Designing a minibinder against a B30.2/SPRY domain

The surface this binder covers is made mostly of loops, with a few strand residues among them. It offers several tryptophans, whose broad rings can bury a partner's side chains, and a scattering of acidic and basic groups. It belongs to a B30.2/SPRY domain-containing protein from Archelosauria, and the 63-residue minibinder meets it mainly with its second and third helices.

Target sequence: HDTSVILDPVTAHPDLILSEDQTCVTKGDTTQNVPDNPERFDSSVCVLGSEGFTSGIHYWEMEVGNGGDWWAVGVARESIKRKGWLNFSPVEKIWAVECDWGKYQALDSSVIHLPLNERLGKIGVSLDFKERHVAFYDIDNMVPIYTFKEVSFSDEKIFPFFCIWRTPGKYIKLCDREKS

Starting binder: MTIEEFLPILREAVRKVTDHRALRQLIGAFYEAFGGNPENKQEFDKVVSEVEDEFYERRKAAQ

The two are predicted to dock like this:
């Protein structure tokens, strides 16, 4: 059950630029003139999806092949720290996979190196509240990458999570949901 | 120690890190020392941007 995910401009760090349809994010060269509202990340260059989930199974896909040299994607609890520095890990209420100069890692309680042979083009994320899983898939090769298990959702809304580091012309883009 | 006295130490340490996670850990330590004080927020952001740019350029040149 594919979920249509778009980005929430209200949460976006001021250095992020979102496309008009809220499906694409990049880190720009200039800080955007946006309010310092409580929901907005002010130090970590991150953004959340617009819809938070509390139950069921949700699945979305994104293009990361043009994400540049560093990016991270996954999910976060609603209570994730917005003001101040984040270290990306489950202790900070984030469950993510990152690309660090072509090396892929799951940011679990310890960093788990993912032995991928090819650059990821599209990545799928599955959020399963009943099984308490957050799972990641290499869509181009149709194989699983990593599954976080026994995830502590704490009866909070869980949001899609995105972080991208500066590289001109690089972006992460949410894919259109599959037609029924 | 003031933020001005700490900056050379941080910049030297940044030159020695080789991956983004180590860089983020260094920045986290800098934040713990200075970035949590609202009076330092603007200078903290500027320094973070500068050290991230230095790291990126060094990493790119090593490709």
């Amino acid at each position: 059950h594919d979920t249509s995910v778009i980005l929430d401009p209200v949460t976006a760090h001021p250095d992020l630029i979102l496309s008009e349809d809220q499906t694409c994010v990049t880190k720009g060269d200039t800080t955007q003139n946006v309010p310092d509202n409580p929901e907005r990340f002010d130090s970590s260059v991150c953004v959340l999806g617009s819809e938070g989930f509390t139950s069921g199974i949700h699945y979305w896909e994104m293009e990361v092949g043009n994400g540049g040299d560093w990016w991270a994607v996954g999910v976060a609890r609603e209570s994730i720290k917005r003001k101040g520095w984040l270290n990306f890990s489950p202790v900070e209420k984030i469950w993510a996979v990152e690309c660090d100069w072509g090396k892929y890692q799951a940011l679990d309680s310890s960093v788990i190196h993912l032995p991928l042979n090819e650059r990821l083009g599209k990545i799928g994320v599955s959020l399963d509240f009943k099984e308490r899983h957050v799972a990641f898939y290499d869509i181009d090769n149709m194989v699983p990458i990593y599954t976080f298990k026994e995830v502590s959702f704490s009866d909070e809304k869980i949001f899609p999570f995105f972080c991208i580091w500066r590289t001109p012309g690089k972006y992460i883009k949410l894919c259109d949901r599959e037609k029924s | 120690m003031t933020i001005e006295e700490f900056l050379p130490i941080l910049r030297e340490a940044v030159r020695k890190v080789t991956d983004h996670r180590a860089l983020r850990q260094l920045i986290g330590a800098f934040y713990e020392a200075f970035g949590g004080n609202p009076e330092n927020k603007q200078e903290f952001d500027k320094v973070v941007s500068e050290v991230e740019d230095e790291f990126y350029e060094r990493r790119k040149a090593a490709q």

All structures and changes in binding described here are computed, and none has been confirmed by measurement. Each mutant is built from the best design so far, the parent, and compared with it. Replacements are always in the binder.

1. How does E52N/Y56K/R59L, all in helix 3, compare with the starting design? Prediction: it ranks far worse. In the parent, Glu52 rests against target Trp165, Tyr56 touches Trp101 and Trp165, and Arg59 lies on Trp101 while forming a salt bridge with Asp100. The mutant cannot be placed reliably on the target. Losing an aromatic ring and a charge pair together is a plausible cause, but the replacements cannot be judged separately.

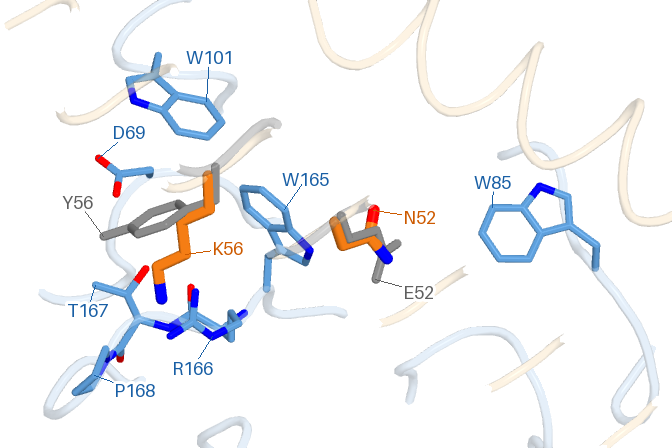
Y56K and E52N near target Trp101, Trp165 and Arg166, with the mutant laid onto the parent's pose, old side chains in gray, new ones in orange and target residues in blue. Only one of the repeated predictions is pictured each time, with dashes for its possible hydrogen bonds; a bond that most other predictions lack is treated as absent in the text.

2. What does R59W do alone? Prediction: computed binding goes down. Tryptophan could in principle stack with target Trp101, but it cannot replace arginine's salt bridge to Asp100. The mutant's position on the target is uncertain, so the value of that positive charge is an inference.

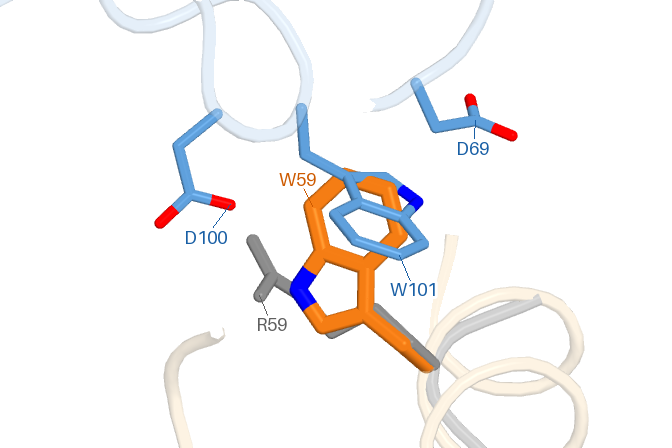
R59W near target Asp100 and Trp101, with the mutant laid onto the parent's pose.

3. How does D19Y/Y31M/R59N fare? Prediction: it scores below the parent. Binder Asp19, in a loop, sits close to the like charge of target Asp100; tyrosine removes that repulsion, touches Asp100 and hydrogen bonds to Lys103. In helix 2, Met31 keeps tyrosine's contact with target Trp85 but loses Gly84. Asn59 still reaches Trp101, without the salt bridge. These losses may outweigh any benefit at position 19.

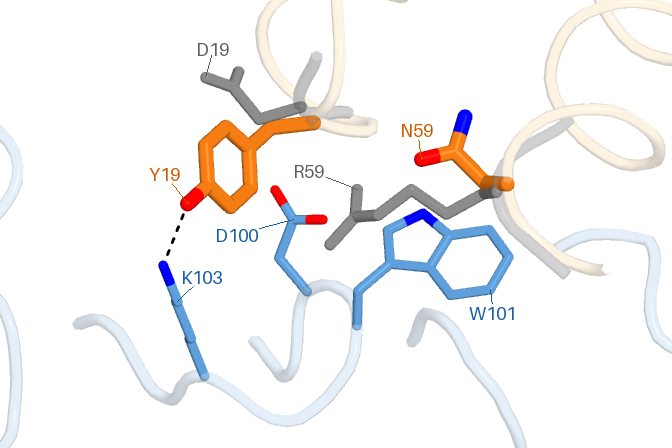
D19Y and R59N with target Asp100, Trp101 and Lys103.

4. What follows when Y56F removes a hydroxyl from helix 3? Prediction: binding is computed to be weaker. Phe56 stays against target Trp101, but touches Asp69 in place of Trp165. A purely nonpolar ring may be a poorer match for this partly charged patch.

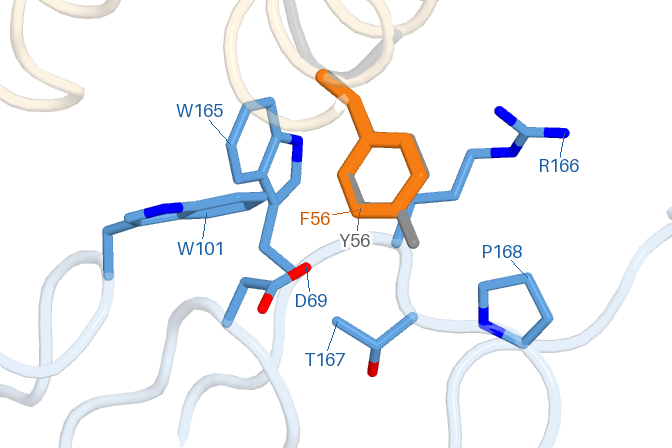
Y56F among target Asp69, Trp101 and Trp165.

5. What about R24K, which exchanges one positive side chain for another in helix 2? Prediction: the mutant ranks worse. Like arginine, lysine leans on target Trp85 and makes a hydrogen bond with it involving the backbone. The contacts do not explain the decline.

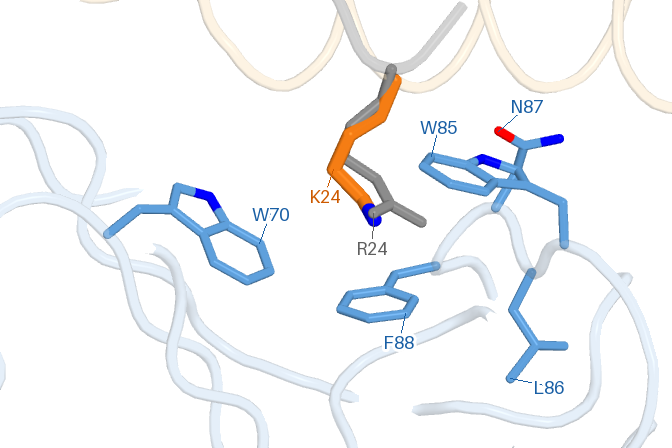
R24K beside target Trp85, Asn87 and Phe88.

6. Where does I27L/G28V, also in helix 2, leave the design? Prediction: computed binding goes up. Leu27 meets target Trp85 much as isoleucine does. Gly28 only grazes that ring, whereas Val28 fits against Trp85, Leu86 and Asn87. Elsewhere, binder Lys60 gains contact with Trp101 and Arg24 lets go of Trp85. Filling the space beside glycine is an appealing explanation, although neither replacement is tested alone. Both carry forward into the new parent.

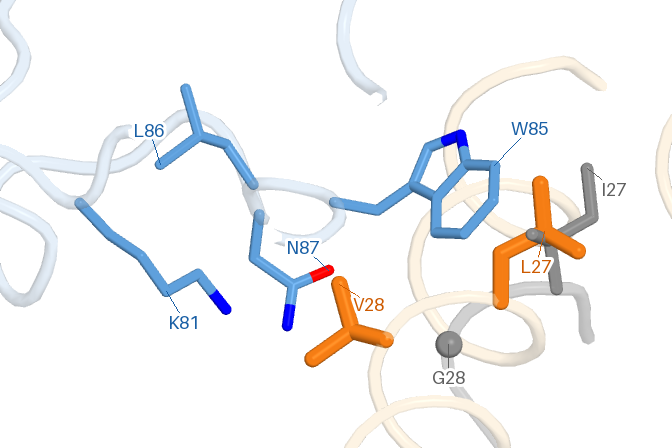
G28V and I27L facing target Trp85, Leu86 and Asn87.

7. What is the effect of E52L in helix 3? Prediction: it scores above the parent. Glutamate touches target Trp165, while leucine nestles among Trp85, Trp165 and Arg166. A hydrophobic side chain probably suits the space between the tryptophans because it covers their rings without the cost of burying a charge. Leu52 is kept, and this mutant becomes the parent.

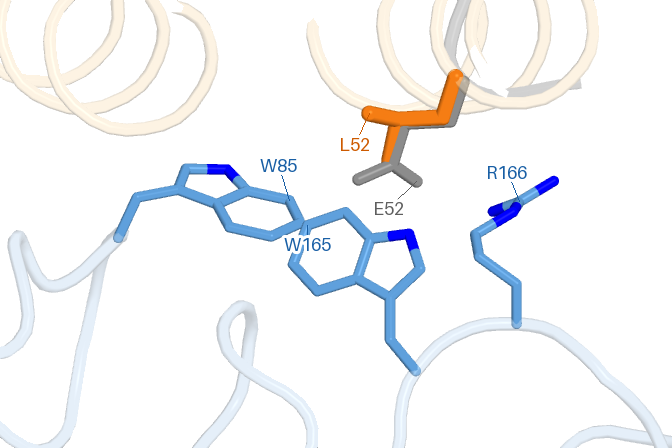
E52L with target Trp85, Trp165 and Arg166.

8. How does helix 3 respond to D45N/S49F/Y56D? Prediction: the mutant ranks worse. Position 45 has no lasting target contact before or after, and position 49 only brushes Arg166 either way. In the current parent, Tyr56 hydrogen bonds to target Asp69 and Thr167 and lies against Trp101 and Arg166. Asp56 trades this for a hydrogen bond and contact with Trp165, plus a salt bridge to Arg166. Those look like reasonable interactions, and this mutant cannot show which replacement is costly.

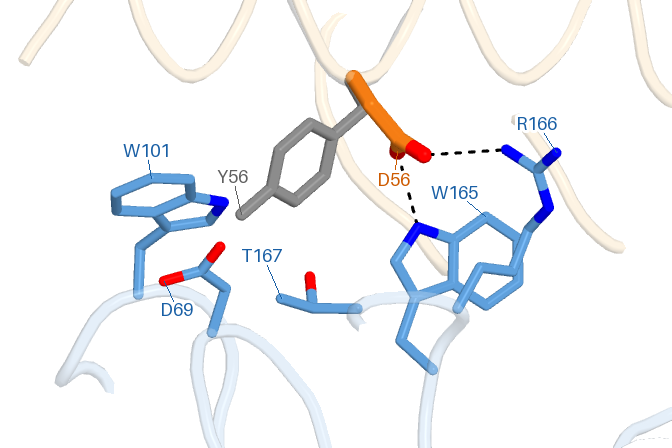
Y56D among target Asp69, Trp101, Trp165, Arg166 and Thr167.

9. What does R59K change? Prediction: predicted binding is reduced. Lysine preserves both the salt bridge to target Asp100 and the contact with Trp101. Arginine's flat, charged tip may sit better on a tryptophan in this parent, but the contacts themselves show no difference.

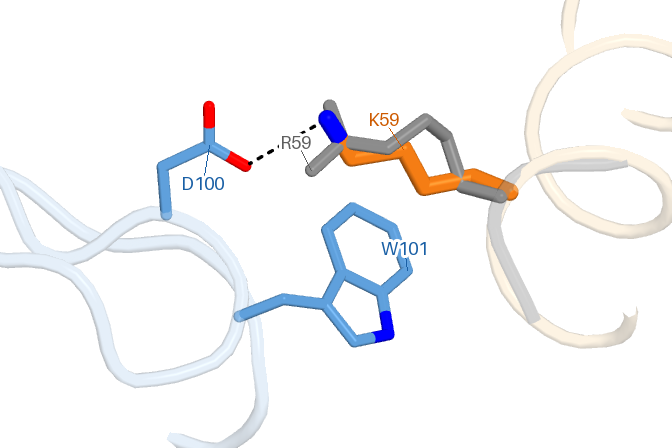
R59K beside target Asp100 and Trp101.

10. What happens when the same replacement is part of D45N/S49F/R59K? Prediction: the mutant scores far below the parent. Asn45 now hydrogen bonds to target Asp42, Ser43 and Trp85, Phe49 reaches His13, Val45 and Trp85, and Lys59 keeps arginine's partners. Meanwhile binder Leu52 loses Arg166 and Tyr31 loses Lys83. The new contacts may reflect a shifted, less favorable fit.

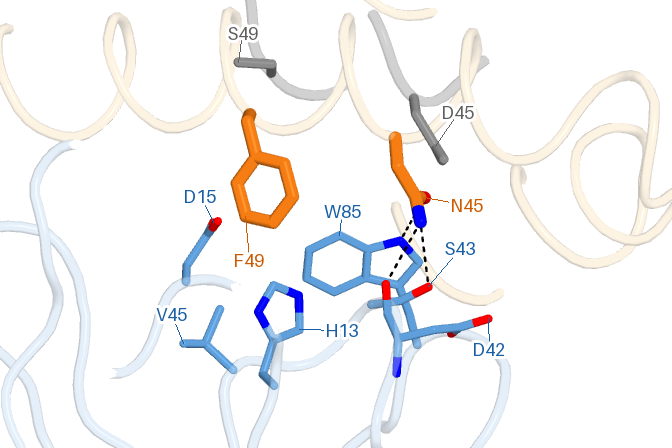
S49F and D45N near target His13, Asp42, Ser43, Val45 and Trp85.

11. And S49F by itself? Prediction: computed binding drops sharply. The parent's small serine sits just within reach of target Arg166, while phenylalanine presses against Trp165. Binder His20 loses Trp165, Leu52 loses Arg166, and Tyr56 gives up its hydrogen bond to Thr167. Despite new contacts from binder Arg21 and Lys41, the bulky ring seems to unsettle the interface. It could also account for the decline in mutants 8 and 10.

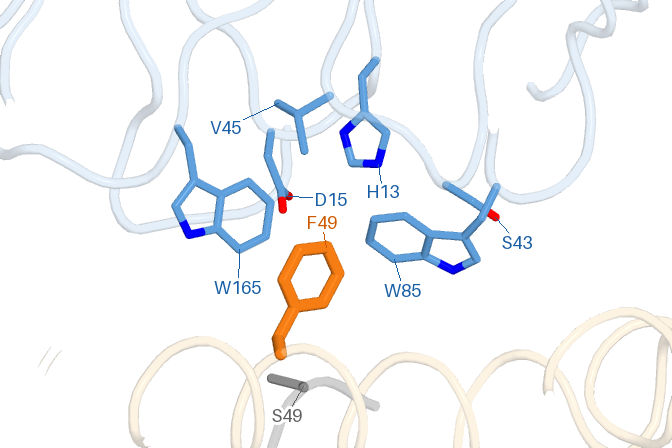
S49F near target Trp85 and Trp165.

12. How does Y31W/V48A/Y56D, spanning both helices, perform? Prediction: it ranks far worse. The parent's Tyr31 covers target Lys83, Gly84 and Trp85, but Trp31 only skims Gly84. Ala48 still meets Trp85, with less surface than valine. Asp56 hardly reaches Trp101 or Arg166 and loses tyrosine's hydrogen bonds. A looser fit at several places probably contributes.

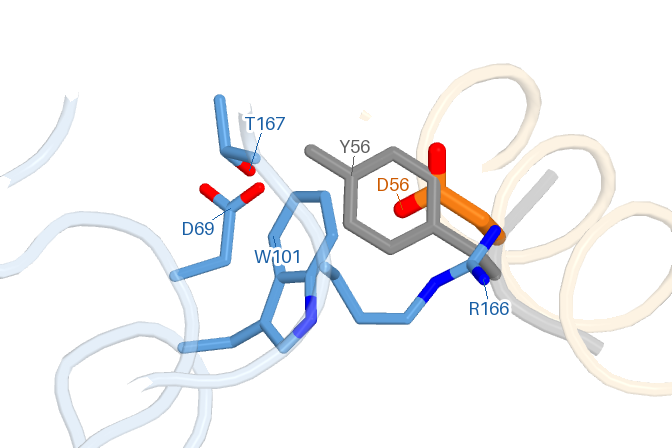
Y56D with target Asp69, Trp101, Arg166 and Thr167.

13. What does Y31W do without the others? Prediction: it scores below the parent. Tryptophan makes only glancing contact with target Gly84 and Trp85, and none with Lys83. The larger ring apparently suits this loop less well than tyrosine. The decline is smaller than in mutant 12, suggesting that the other replacements add to the cost there.

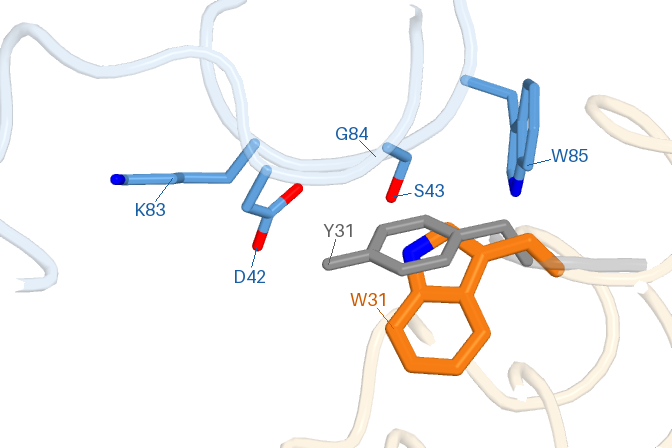
Y31W beside target Lys83, Gly84 and Trp85.

14. How does the picture look with Y31W/K41R/F55L? Prediction: binding is again computed to be weaker. This time Trp31 retains tyrosine's partners. In helix 3, Arg41 keeps lysine's salt bridge to target Asp42, and position 55 remains without a stable target contact. Elsewhere, binder His20 and Leu23 gain interactions, but Val28 loses Asn87, Leu52 loses Arg166, Tyr56 loses its bond to Asp69, and Asp19 nears the like-charged Asp100. Accommodating the tryptophan may come at its neighbors' expense, though the other replacements could contribute.

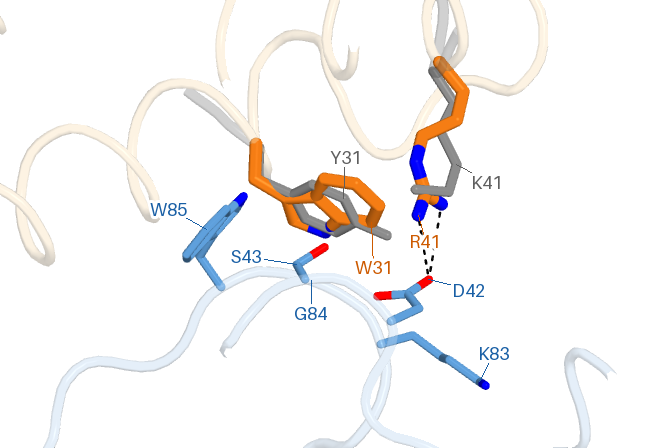
Y31W and K41R with target Asp42, Lys83, Gly84 and Trp85.

15. What comes of pairing the aromatic replacements in Y31W/S49F? Prediction: predicted binding is greatly reduced. Trp31 touches target Gly84 and Trp85 but misses Lys83, while Phe49 lodges against Val45, Trp85 and Trp165. As with S49F alone, binder His20 loses Trp165 and Leu52 loses Arg166. Each replacement is unfavorable separately, and neither rescues the other.

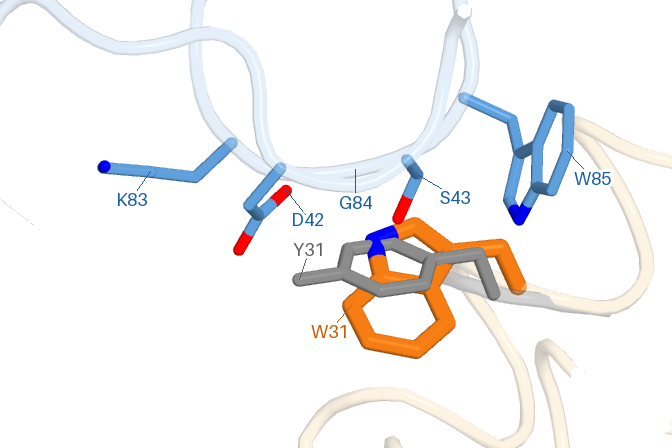
Y31W near target Lys83, Gly84 and Trp85.

16. How does R21V/Y56D/R59K compare? Prediction: it ranks better. In helix 2, Val21 takes over arginine's contact with target Val111, a natural nonpolar pairing. Asp56 gives up tyrosine's bonds to Asp69 and Thr167, but touches and hydrogen bonds to Trp165 and forms a salt bridge with Arg166. Lys59 holds Asp100 and Trp101. Binder Ser49 gains a hydrogen bond to Arg166, and His20 a backbone hydrogen bond with Asp100. R59K loses alone and Y56D loses in other company, so the gain may come from Val21 or from the combination. All three pass into the new parent.

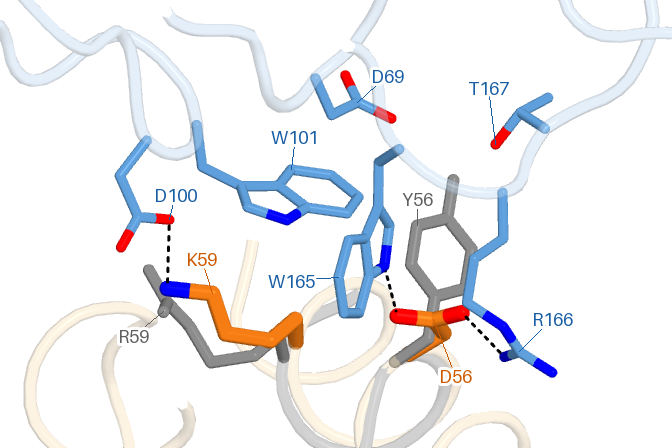
Y56D and R59K with target Asp100, Trp101, Trp165 and Arg166.

17. What does V21T/S49F/K59D do to this parent? Prediction: it scores far below it, and no dependable bound arrangement emerges. Threonine brings a hydroxyl to the position facing target Val111, phenylalanine removes the serine hydroxyl that bonds to Arg166, and aspartate puts a negative charge where lysine pairs with Asp100. The latter two changes fit earlier losses, but individual effects are unresolved. The parent stays.

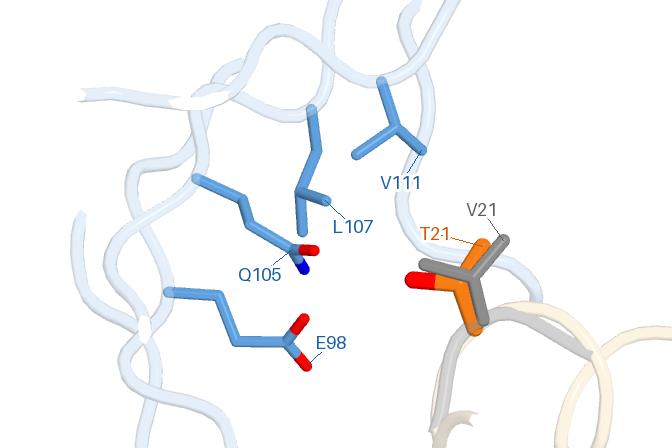
V21T near target Leu107 and Val111.

The best design overall is mutant 16, which carries R21V/I27L/G28V/E52L/Y56D/R59K. It ranks far better than the starting binder, and its interface is predicted with confidence.

Final binder: MTIEEFLPILREAVRKVTDHVALRQLLVAFYEAFGGNPENKQEFDKVVSEVLDEFDERKKAAQ

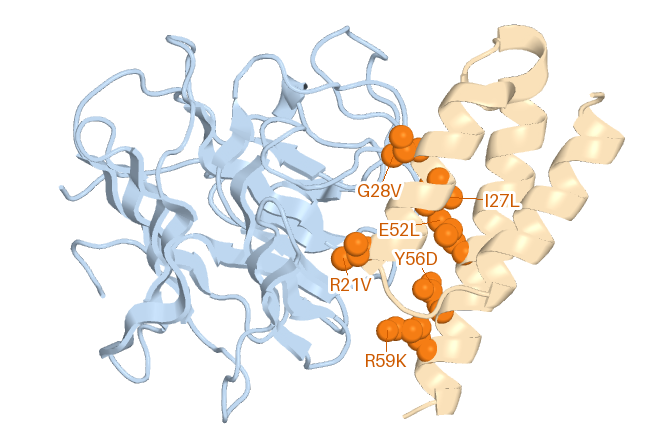
The final complex, with the target in pale blue, the binder in pale orange and side chains that differ from the start as orange spheres.

What does this target want from a binder? The predictions favor a close, largely hydrophobic fit around target Trp85, supplied by binder Leu27, Val28, Tyr31, Val48 and Leu52. Leucine at 52, spanning Trp85 and Trp165, is the one improvement isolated by a single replacement. Nearby, binder His20 covers target Trp70 and Trp165, Leu23 adds to the cover on Trp165, and Val21 meets Val111.

Around that core, the predictions favor complementary polar groups. Target Arg166 is held by a small hydrogen-bonding serine at binder position 49 and aspartates at 53 and 56, although Asp56 succeeds only alongside Val21 and Lys59. Position 59 does best with a long, positive side chain that pairs with target Asp100 and lies on Trp101. Binder Arg24 and Glu32 add salt bridges to target Glu98 and Lys81.

The predictions argue against phenylalanine at 49 or 56, tryptophan at 31, lysine at 24 and loss of the positive charge at 59. On this tryptophan-rich surface they favor modest side chains that fill gaps, while added aromatic bulk tends to disturb contacts already in place.